Side-chain swaps in a nanobody against an acyl-CoA thioesterase

The target is an acyl-CoA thioesterase from Alphaproteobacteria: MQDVAADRQTDRADVTERADLVLPGQANHYGTLFAGQALSLMASAAFTAASRHARHDMVLTGVDTLRLDAPVPVGSLFVTQARLQRRGRSSVTIAVTGICENPRSGHRTQVAQGQFRLVAVDPDGRPQPITDRSSADENP

The starting nanobody, numbered sequentially along its chain, is: QVQLVESGGGLVQAGGSLRLSCAASGSISGVLLMGWYRQAPGKQRELVAAIFSNGATEYADSVKGRFTLSRDNAKNTVYLQMNSLKPEDTAVYYCNVIASGIYWGQGTQVTVSS

A model of the two together, with the target as the first chain:
Amino acid sequence: MQDVAADRQTDRADVTERADLVLPGQANHYGTLFAGQALSLMASAAFTAASRHARHDMVLTGVDTLRLDAPVPVGSLFVTQARLQRRGRSSVTIAVTGICENPRSGHRTQVAQGQFRLVAVDPDGRPQPITDRSSADENP
Amino acid sequence: QVQLVESGGGLVQAGGSLRLSCAASGSISGVLLMGWYRQAPGKQRELVAAIFSNGATEYADSVKGRFTLSRDNAKNTVYLQMNSLKPEDTAVYYCNVIASGIYWGQGTQVTVSS
Repeated sequence: MQDVAADRQTDRADVTERADLVLPGQANHYGTLFAGQALSLMASAAFTAASRHARHDMVLTGVDTLRLDAPVPVGSLFVTQARLQRRGRSSVTIAVTGICENPRSGHRTQVAQGQFRLVAVDPDGRPQPITDRSSADENP
Repeated sequence: QVQLVESGGGLVQAGGSLRLSCAASGSISGVLLMGWYRQAPGKQRELVAAIFSNGATEYADSVKGRFTLSRDNAKNTVYLQMNSLKPEDTAVYYCNVIASGIYWGQGTQVTVSS
């Protein structure tokens, strides 16, 4: 009952992943996921990842390089993967990838991506520094 | 802070029209998408119509040709013109905005009687 600790979380930023089955009510008449639904799921993933990193309320300040490259058919999974890309004093950039996954075979194709910039804010909506428990991760 | 205020719902006879509006209070920037969802009792919330920052629109198949989404950027307002209403359009309609945050309105009831 020994864990292989090296495979868990030793060498990369946290990745927030969510999979959503694409249902007919979420799809256009071509049988593919509405782009607005895909964008909403990607934005939710970005807010989730940013909030878990910063442990503060977050405000989206911009989105760069947003691409919705390919359709996602009904019956597929739309998978979002969100990861911290950059961290500033009060801000983070979250890279979000949208993936079409065949639920039977598990085959995955990247179909969307975007970079979401968010800022940590206080209850009055003013920017505040991100403080986390790993603030001593500079040179010891 | 952004608050969404919906209006224009109500009771209407089948074949009639309603115009929903959703006004965003406060300063909003970076709008990616504005739109409308609806939820009938016992059903999942479904997309009705959305307009993207570049002006592109999407409509649910059940409303295409009957509903028209438009936007007034000067008033931070999105409108849903609903024509040829049917009893199956009966639902609570929710405004949604993706911008500095993900915002939802409180909902406005639309009831279409036969």

Nothing here has been measured in a binding experiment; all structures and outcomes are computed predictions.

1. The first mutant combines F52L and E58Y in CDR2 with A99P and G101E in CDR3. Binder F52 packs against target A35, G36 and L39, while binder E58 rests on target F34 and A35 and hydrogen-bonds to the backbone of A35 and G36. Binder A99 and G101 only graze target L60 and F47, respectively. The mutant is predicted to bind far less avidly than the parent sequence, here the starting design. No reliable complex emerges. Losing the glutamate's hydrogen bonds is a plausible cause, but the swaps cannot be judged separately.

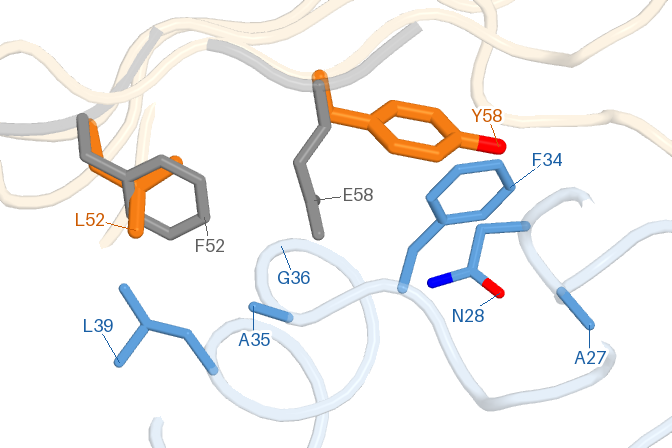
F52L and E58Y overlaid on the parent's pose near target F34, A35, G36 and L39, with old side chains gray, new ones orange and target residues blue. Dashes in these pictures mark polar contacts in a single prediction; the description keeps to bonds found in a majority of the models.

2. S100E alters a CDR3 residue whose backbone hydrogen-bonds to the backbone of L60, on a target strand. The swap yields a looser binder in the model. The backbone bond survives, so the contacts do not explain the loss; a longer, charged side chain may be poorly accommodated beside this strand.

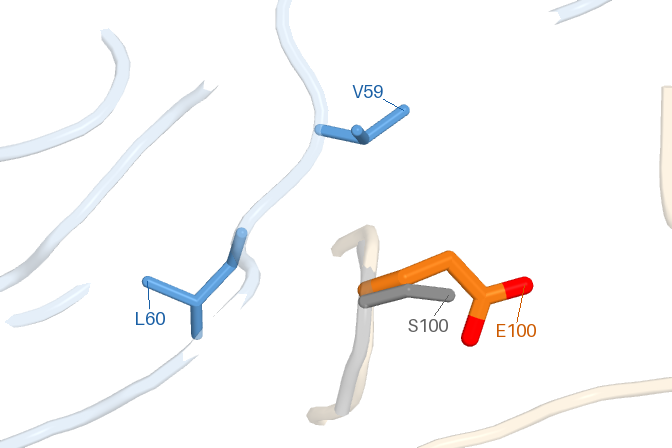
S100E beside target V59 and L60.

3. This mutant carries F52Y, Y59H, I98K and I102L. Binder F52 covers target A35, G36 and L39, and binder Y59 brushes target F34. In CDR3, I98 meets target S40, and I102 lies against target A43, S44 and F47. The predicted interaction loses a great deal of strength against the parent sequence. The model cannot place the binder with confidence. Burying a lysine's charge against the target helix could be costly, although any of the swaps may contribute.

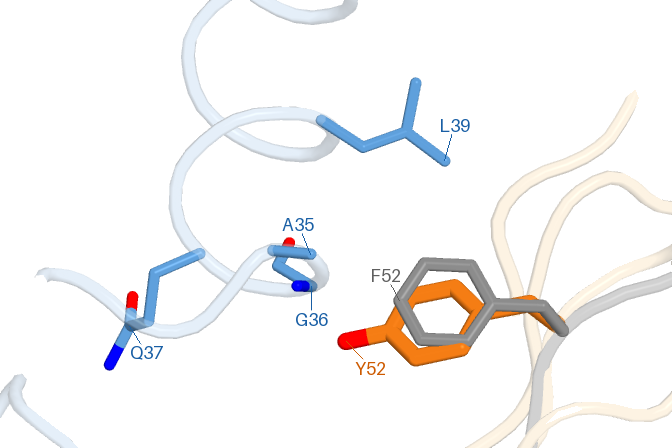
F52Y overlaid on the parent's pose near target A35, G36, Q37 and L39.

4. L32Y, F52I and S100N are made together. Binder L32, in CDR1, touches target V63; F52 and S100 have the contacts already described. The modelled interaction is roughly preserved, and the parent sequence is retained. Binder Y32 still touches target V63, and binder N100 keeps the backbone bond to target L60. The smaller I52 reaches only target A35, while binder I98 adds a contact with target A43. Gains and losses may cancel.

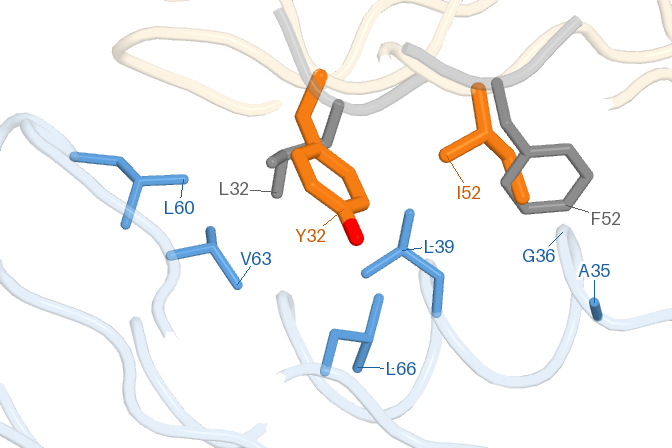
L32Y and F52I with target A35, G36, L39, L60 and V63.

5. E58T, on its own, shortens the binder residue that packs on target F34 and A35 and bonds to the backbone of A35 and G36. Predicted affinity falls sharply, and no dependable pose remains. Target A35 and G36 begin a helix, where backbone NH groups lack their usual partners and welcome a carboxylate. Threonine is uncharged and probably too short to cap this helix end.

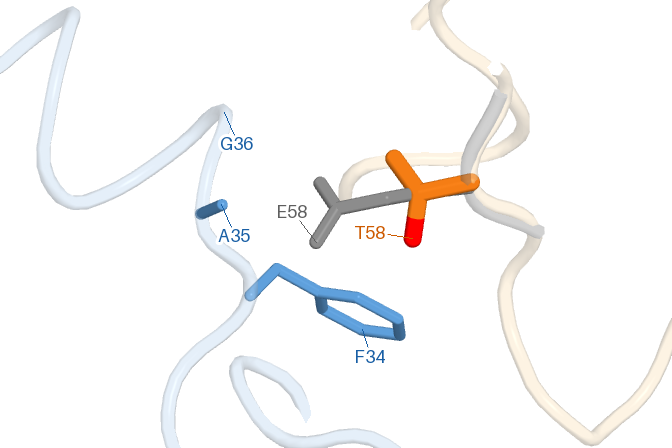
E58T overlaid on the parent's pose near target F34, A35 and G36.

6. V31I in CDR1 is combined with F52I and S100N. Binder V31 has no stable target contact, F52 lies on target A35, G36 and L39, and S100 pairs with the backbone of target L60. This mutant is expected to bind more avidly, and it becomes the parent sequence. I31 also stays clear of the target, I52 touches target A35 and G36, and N100 keeps the backbone bond. Binder I52 and L33 both lack their earlier contact with target L39, so the contacts offer no explanation for the gain, and no single swap can be credited.

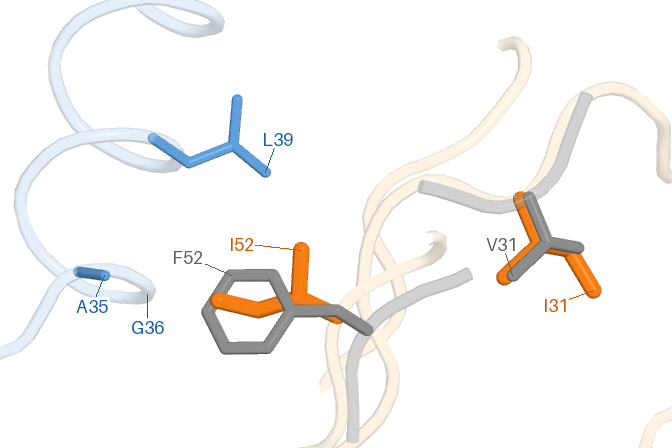
F52I and V31I, with target A35, G36 and L39.

7. L32Y is now made alone, replacing the leucine that touches target V63. It yields a looser predicted binder than the new parent sequence. Yet the tyrosine spreads over target L60, G62 and V63, and binder L33 regains target L39. Broader contact is not necessarily a better fit: the ring may carry a cost in this setting that the contacts do not reveal.

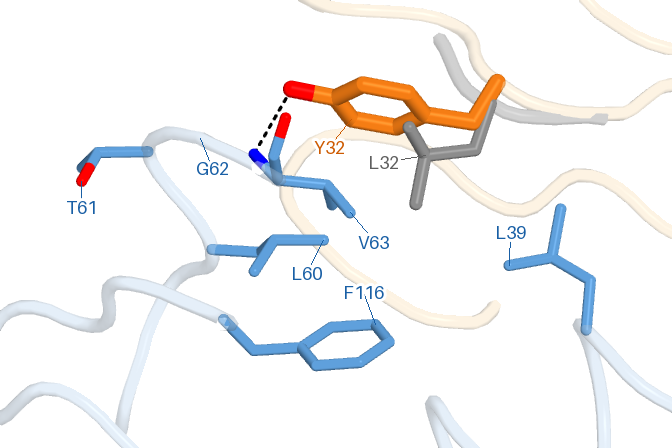
L32Y near target L39, L60, G62 and V63.

8. Y59F removes the hydroxyl from a CDR2 residue that only skims target F34. The computed interaction loses strength against the parent sequence. F59 skims the same residue, but binder I52 no longer touches target G36. The hydroxyl may help hold CDR2 in position, acting on the interface indirectly.

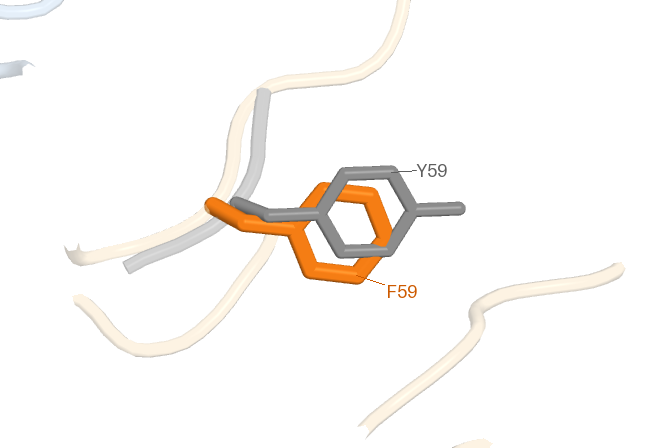
Y59F, with no target residue close enough to be drawn.

9. M34A trims a CDR1 residue that makes no lasting contact with the target. The predicted interaction is strengthened, and the swap joins the parent sequence. Binder A34 does not touch the target either, and binder I102 loses its contact with target A43. The benefit is presumably indirect, perhaps because a smaller side chain lets the neighbouring loops settle differently.

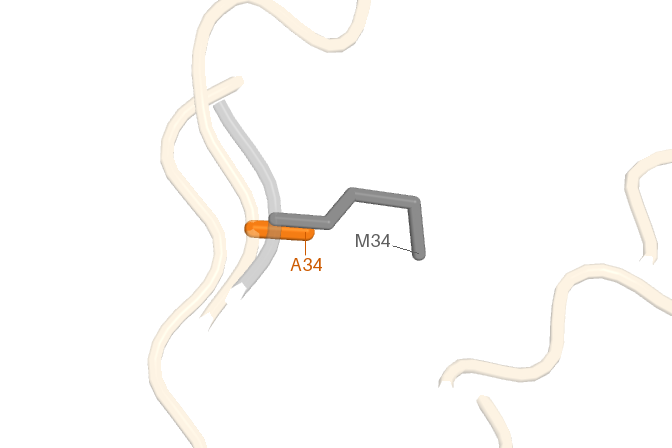
M34A, with no target residue near enough to appear.

10. L32Y is tested in the M34A background, where binder L32 touches both L60 and V63 of the target. Modelled affinity falls steeply. The tyrosine again covers target L60, G62 and V63, and binder I102 recovers target A43. These contacts do not account for the drop, though the leucine may already fill the site well in this parent sequence.

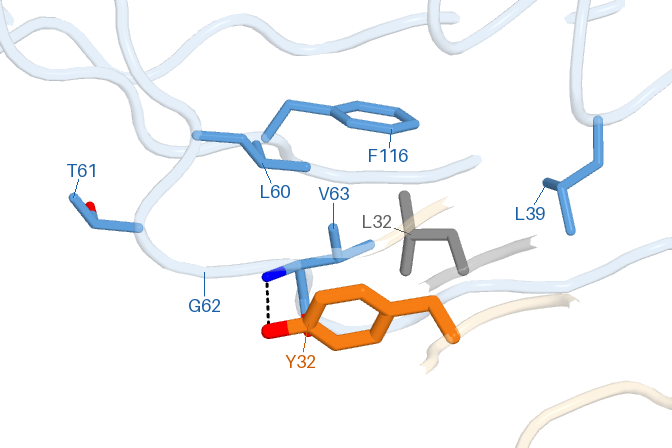
L32Y against target L60, T61, G62 and V63.

11. G101F places an aromatic ring in CDR3, where the glycine makes only glancing contact with target F47. The mutant should, by prediction, bind far less avidly than the parent sequence. The ring does pack against target V59. Glycine, however, permits backbone angles that other residues disfavor, and the loop may need that freedom or simply lack room.

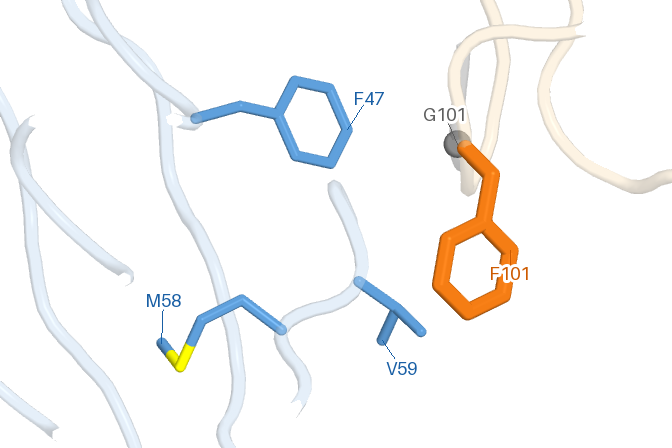
G101F near target F47, M58 and V59.

12. The next mutant combines I52Y, E58Y, A99Y and I102L. Binder I52 touches target A35 and G36, and binder E58 bonds to their backbone. In CDR3, A99 grazes target F47 and L60, and I102 packs against target S44 and F47. The swaps yield a much looser predicted binder, with no trustworthy pose. Mutant 5 suggests that losing E58 could suffice, though the added bulk may also interfere.

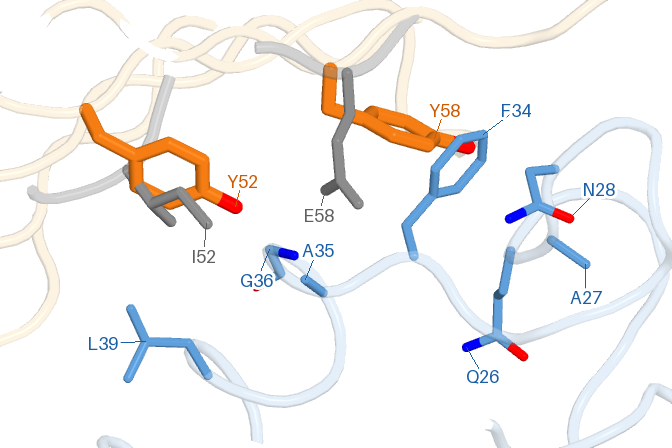
I52Y and E58Y overlaid on the parent's pose near target F34, A35, G36 and L39.

13. L33V, I52K, A99G and G101N touch all the CDRs. Binder L33 rests on target G36, and I52 on target A35 and G36. Binder A99 lightly contacts target F47 and L60, and G101 lightly contacts F47. The interaction is predicted to lose much of its strength, and the model finds no convincing placement. A lysine on a nonpolar patch and an altered CDR3 backbone are both candidates, but neither is isolated.

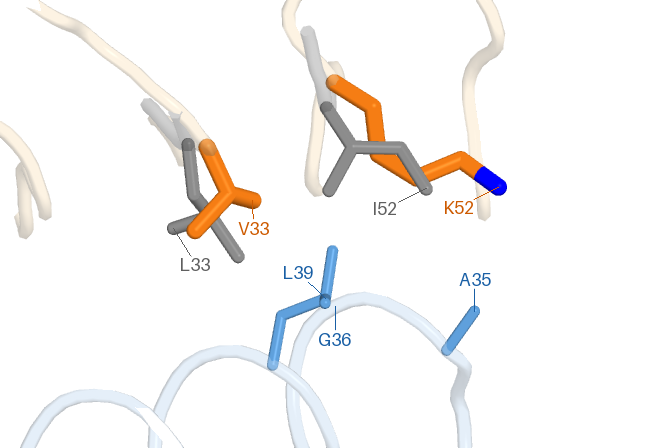
I52K and L33V near target A35, G36 and L39.

14. L32K replaces the leucine lying against target L60 and V63. The modelled interaction is greatly weakened, and the pose becomes uncertain. Leucine and tyrosine can both occupy this hydrophobic site in a modelled complex, whereas lysine probably pays heavily for shedding the water around its charge.

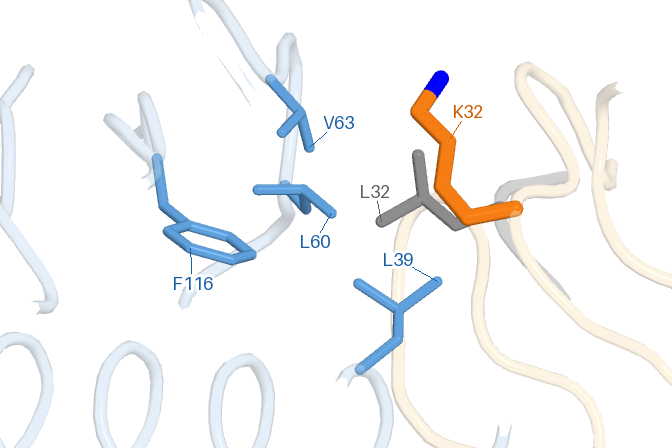
L32K near target L39, L60, V63 and F116.

15. E58M, N100I and G101A are combined. Binder E58 bonds to the backbone of target A35 and G36, binder N100 pairs with the backbone of target L60, and binder G101 brushes target F47. Predicted affinity falls a long way, leaving no confident complex. Methionine has about the reach of glutamate but cannot supply its charged hydrogen bonds. That fits the other swaps at position 58, although the CDR3 changes may share the responsibility.

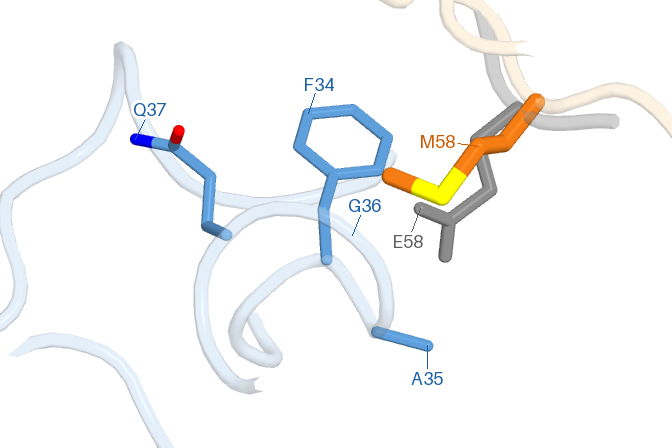
E58M overlaid on the parent's pose near target F34, A35, G36 and Q37.

16. I98S changes a CDR3 residue that packs against S40 and A43 on the target helix. The mutant is expected to bind much less avidly than the parent sequence. No reliable pose is found. These small target residues probably leave a hollow that isoleucine fills, and serine would leave it largely empty.

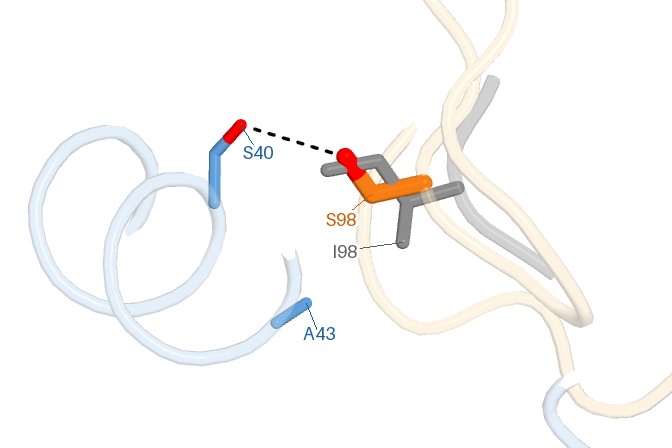
I98S beside target S40 and A43.

17. N100H changes the side chain of the binder residue that pairs with the backbone of target L60. It yields a far looser binder in the prediction. The backbone bond persists, but binder L32 loses contact with target L60. Taken with S100E, this suggests that the position prefers a compact side chain such as serine or asparagine.

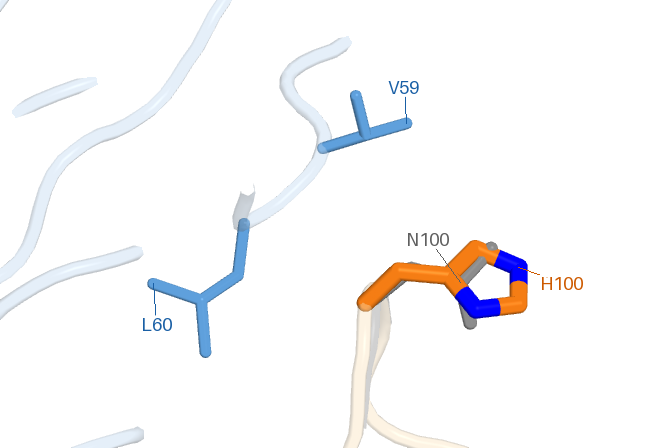
N100H beside target V59 and L60.

18. This mutant combines L32Y, I52F, A56G and N96H. Binder L32 touches target L60 and V63, and I52 touches target A35 and G36. Neither A56 in CDR2 nor N96 in CDR3 contacts the target steadily. The predicted interaction gains strength over the parent sequence, and all the swaps are kept. Y32 covers target L60, G62 and V63, the restored F52 reaches target L39 again, and H96 hydrogen-bonds to target S40, while G56 stays out of contact. In the binder framework, Q44 now meets target L23, E46 packs on target G25, and L47 forms a backbone bond with G25; Y37 loses its packing against target Q37. The binder may have settled a little differently, which could explain why a tyrosine unfavorable alone is acceptable here. No individual swap can claim the gain.

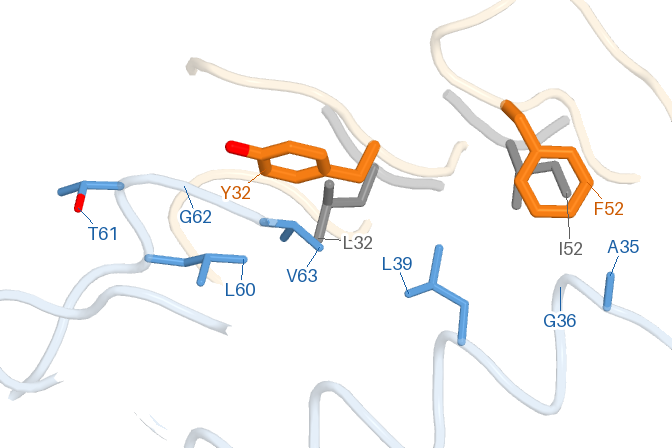
L32Y and I52F with target A35, G36, L39, L60, G62 and V63.

Mutant 18 is the best design overall, predicted to bind far better than the starting nanobody and modelled with a confident interface. It differs from the start by V31I, L32Y, M34A, A56G, N96H and S100N.

Its sequence is: QVQLVESGGGLVQAGGSLRLSCAASGSISGIYLAGWYRQAPGKQRELVAAIFSNGGTEYADSVKGRFTLSRDNAKNTVYLQMNSLKPEDTAVYYCHVIANGIYWGQGTQVTVSS

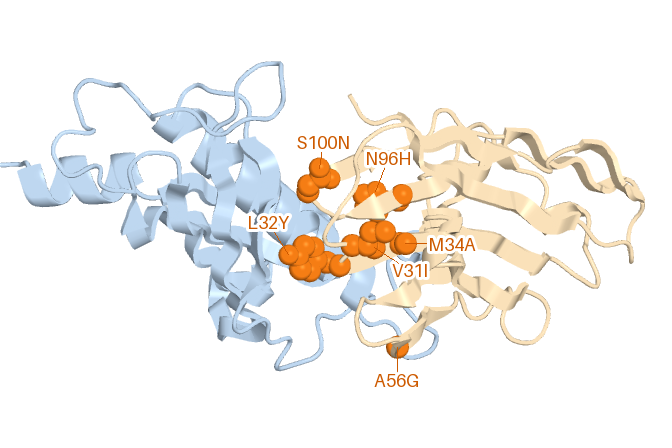
The whole final complex, with the target pale blue, the binder pale orange and the side chains that differ from the start as orange spheres.

The predictions favor a binder that caps one target helix and covers its face. Binder E58 supplies the carboxylate for the backbone of target A35 and G36, and every mutant lacking it fares far worse. Along the helix, hydrophobic side chains are preferred: binder L33 and phenylalanine or isoleucine at 52 around target G36, I98 against target L39, S40 and A43, and I102 against target A43, S44 and F47. Binder H96 adds a hydrogen bond to target S40, though its separate value is untested.

At the target strand, the predictions favor a compact polar residue at binder position 100, paired by its backbone with target L60, and glycine at 101. Binder position 32 needs a hydrophobic surface for target L60 and V63, with tyrosine favored only in the company of other swaps. The framework completes the modelled interface: binder Y37 hydrogen-bonds to target Q37, D61 bonds to target H29, and Q44, E46 and L47 lie against target L23, G25 and F34. Away from the main contacts, alanine is preferred to methionine at binder position 34, and tyrosine to phenylalanine at 59. The swaps to avoid are those that remove the carboxylate at 58, put a charge at 32, shrink 98 to a small polar residue, or add bulk at 100 or 101.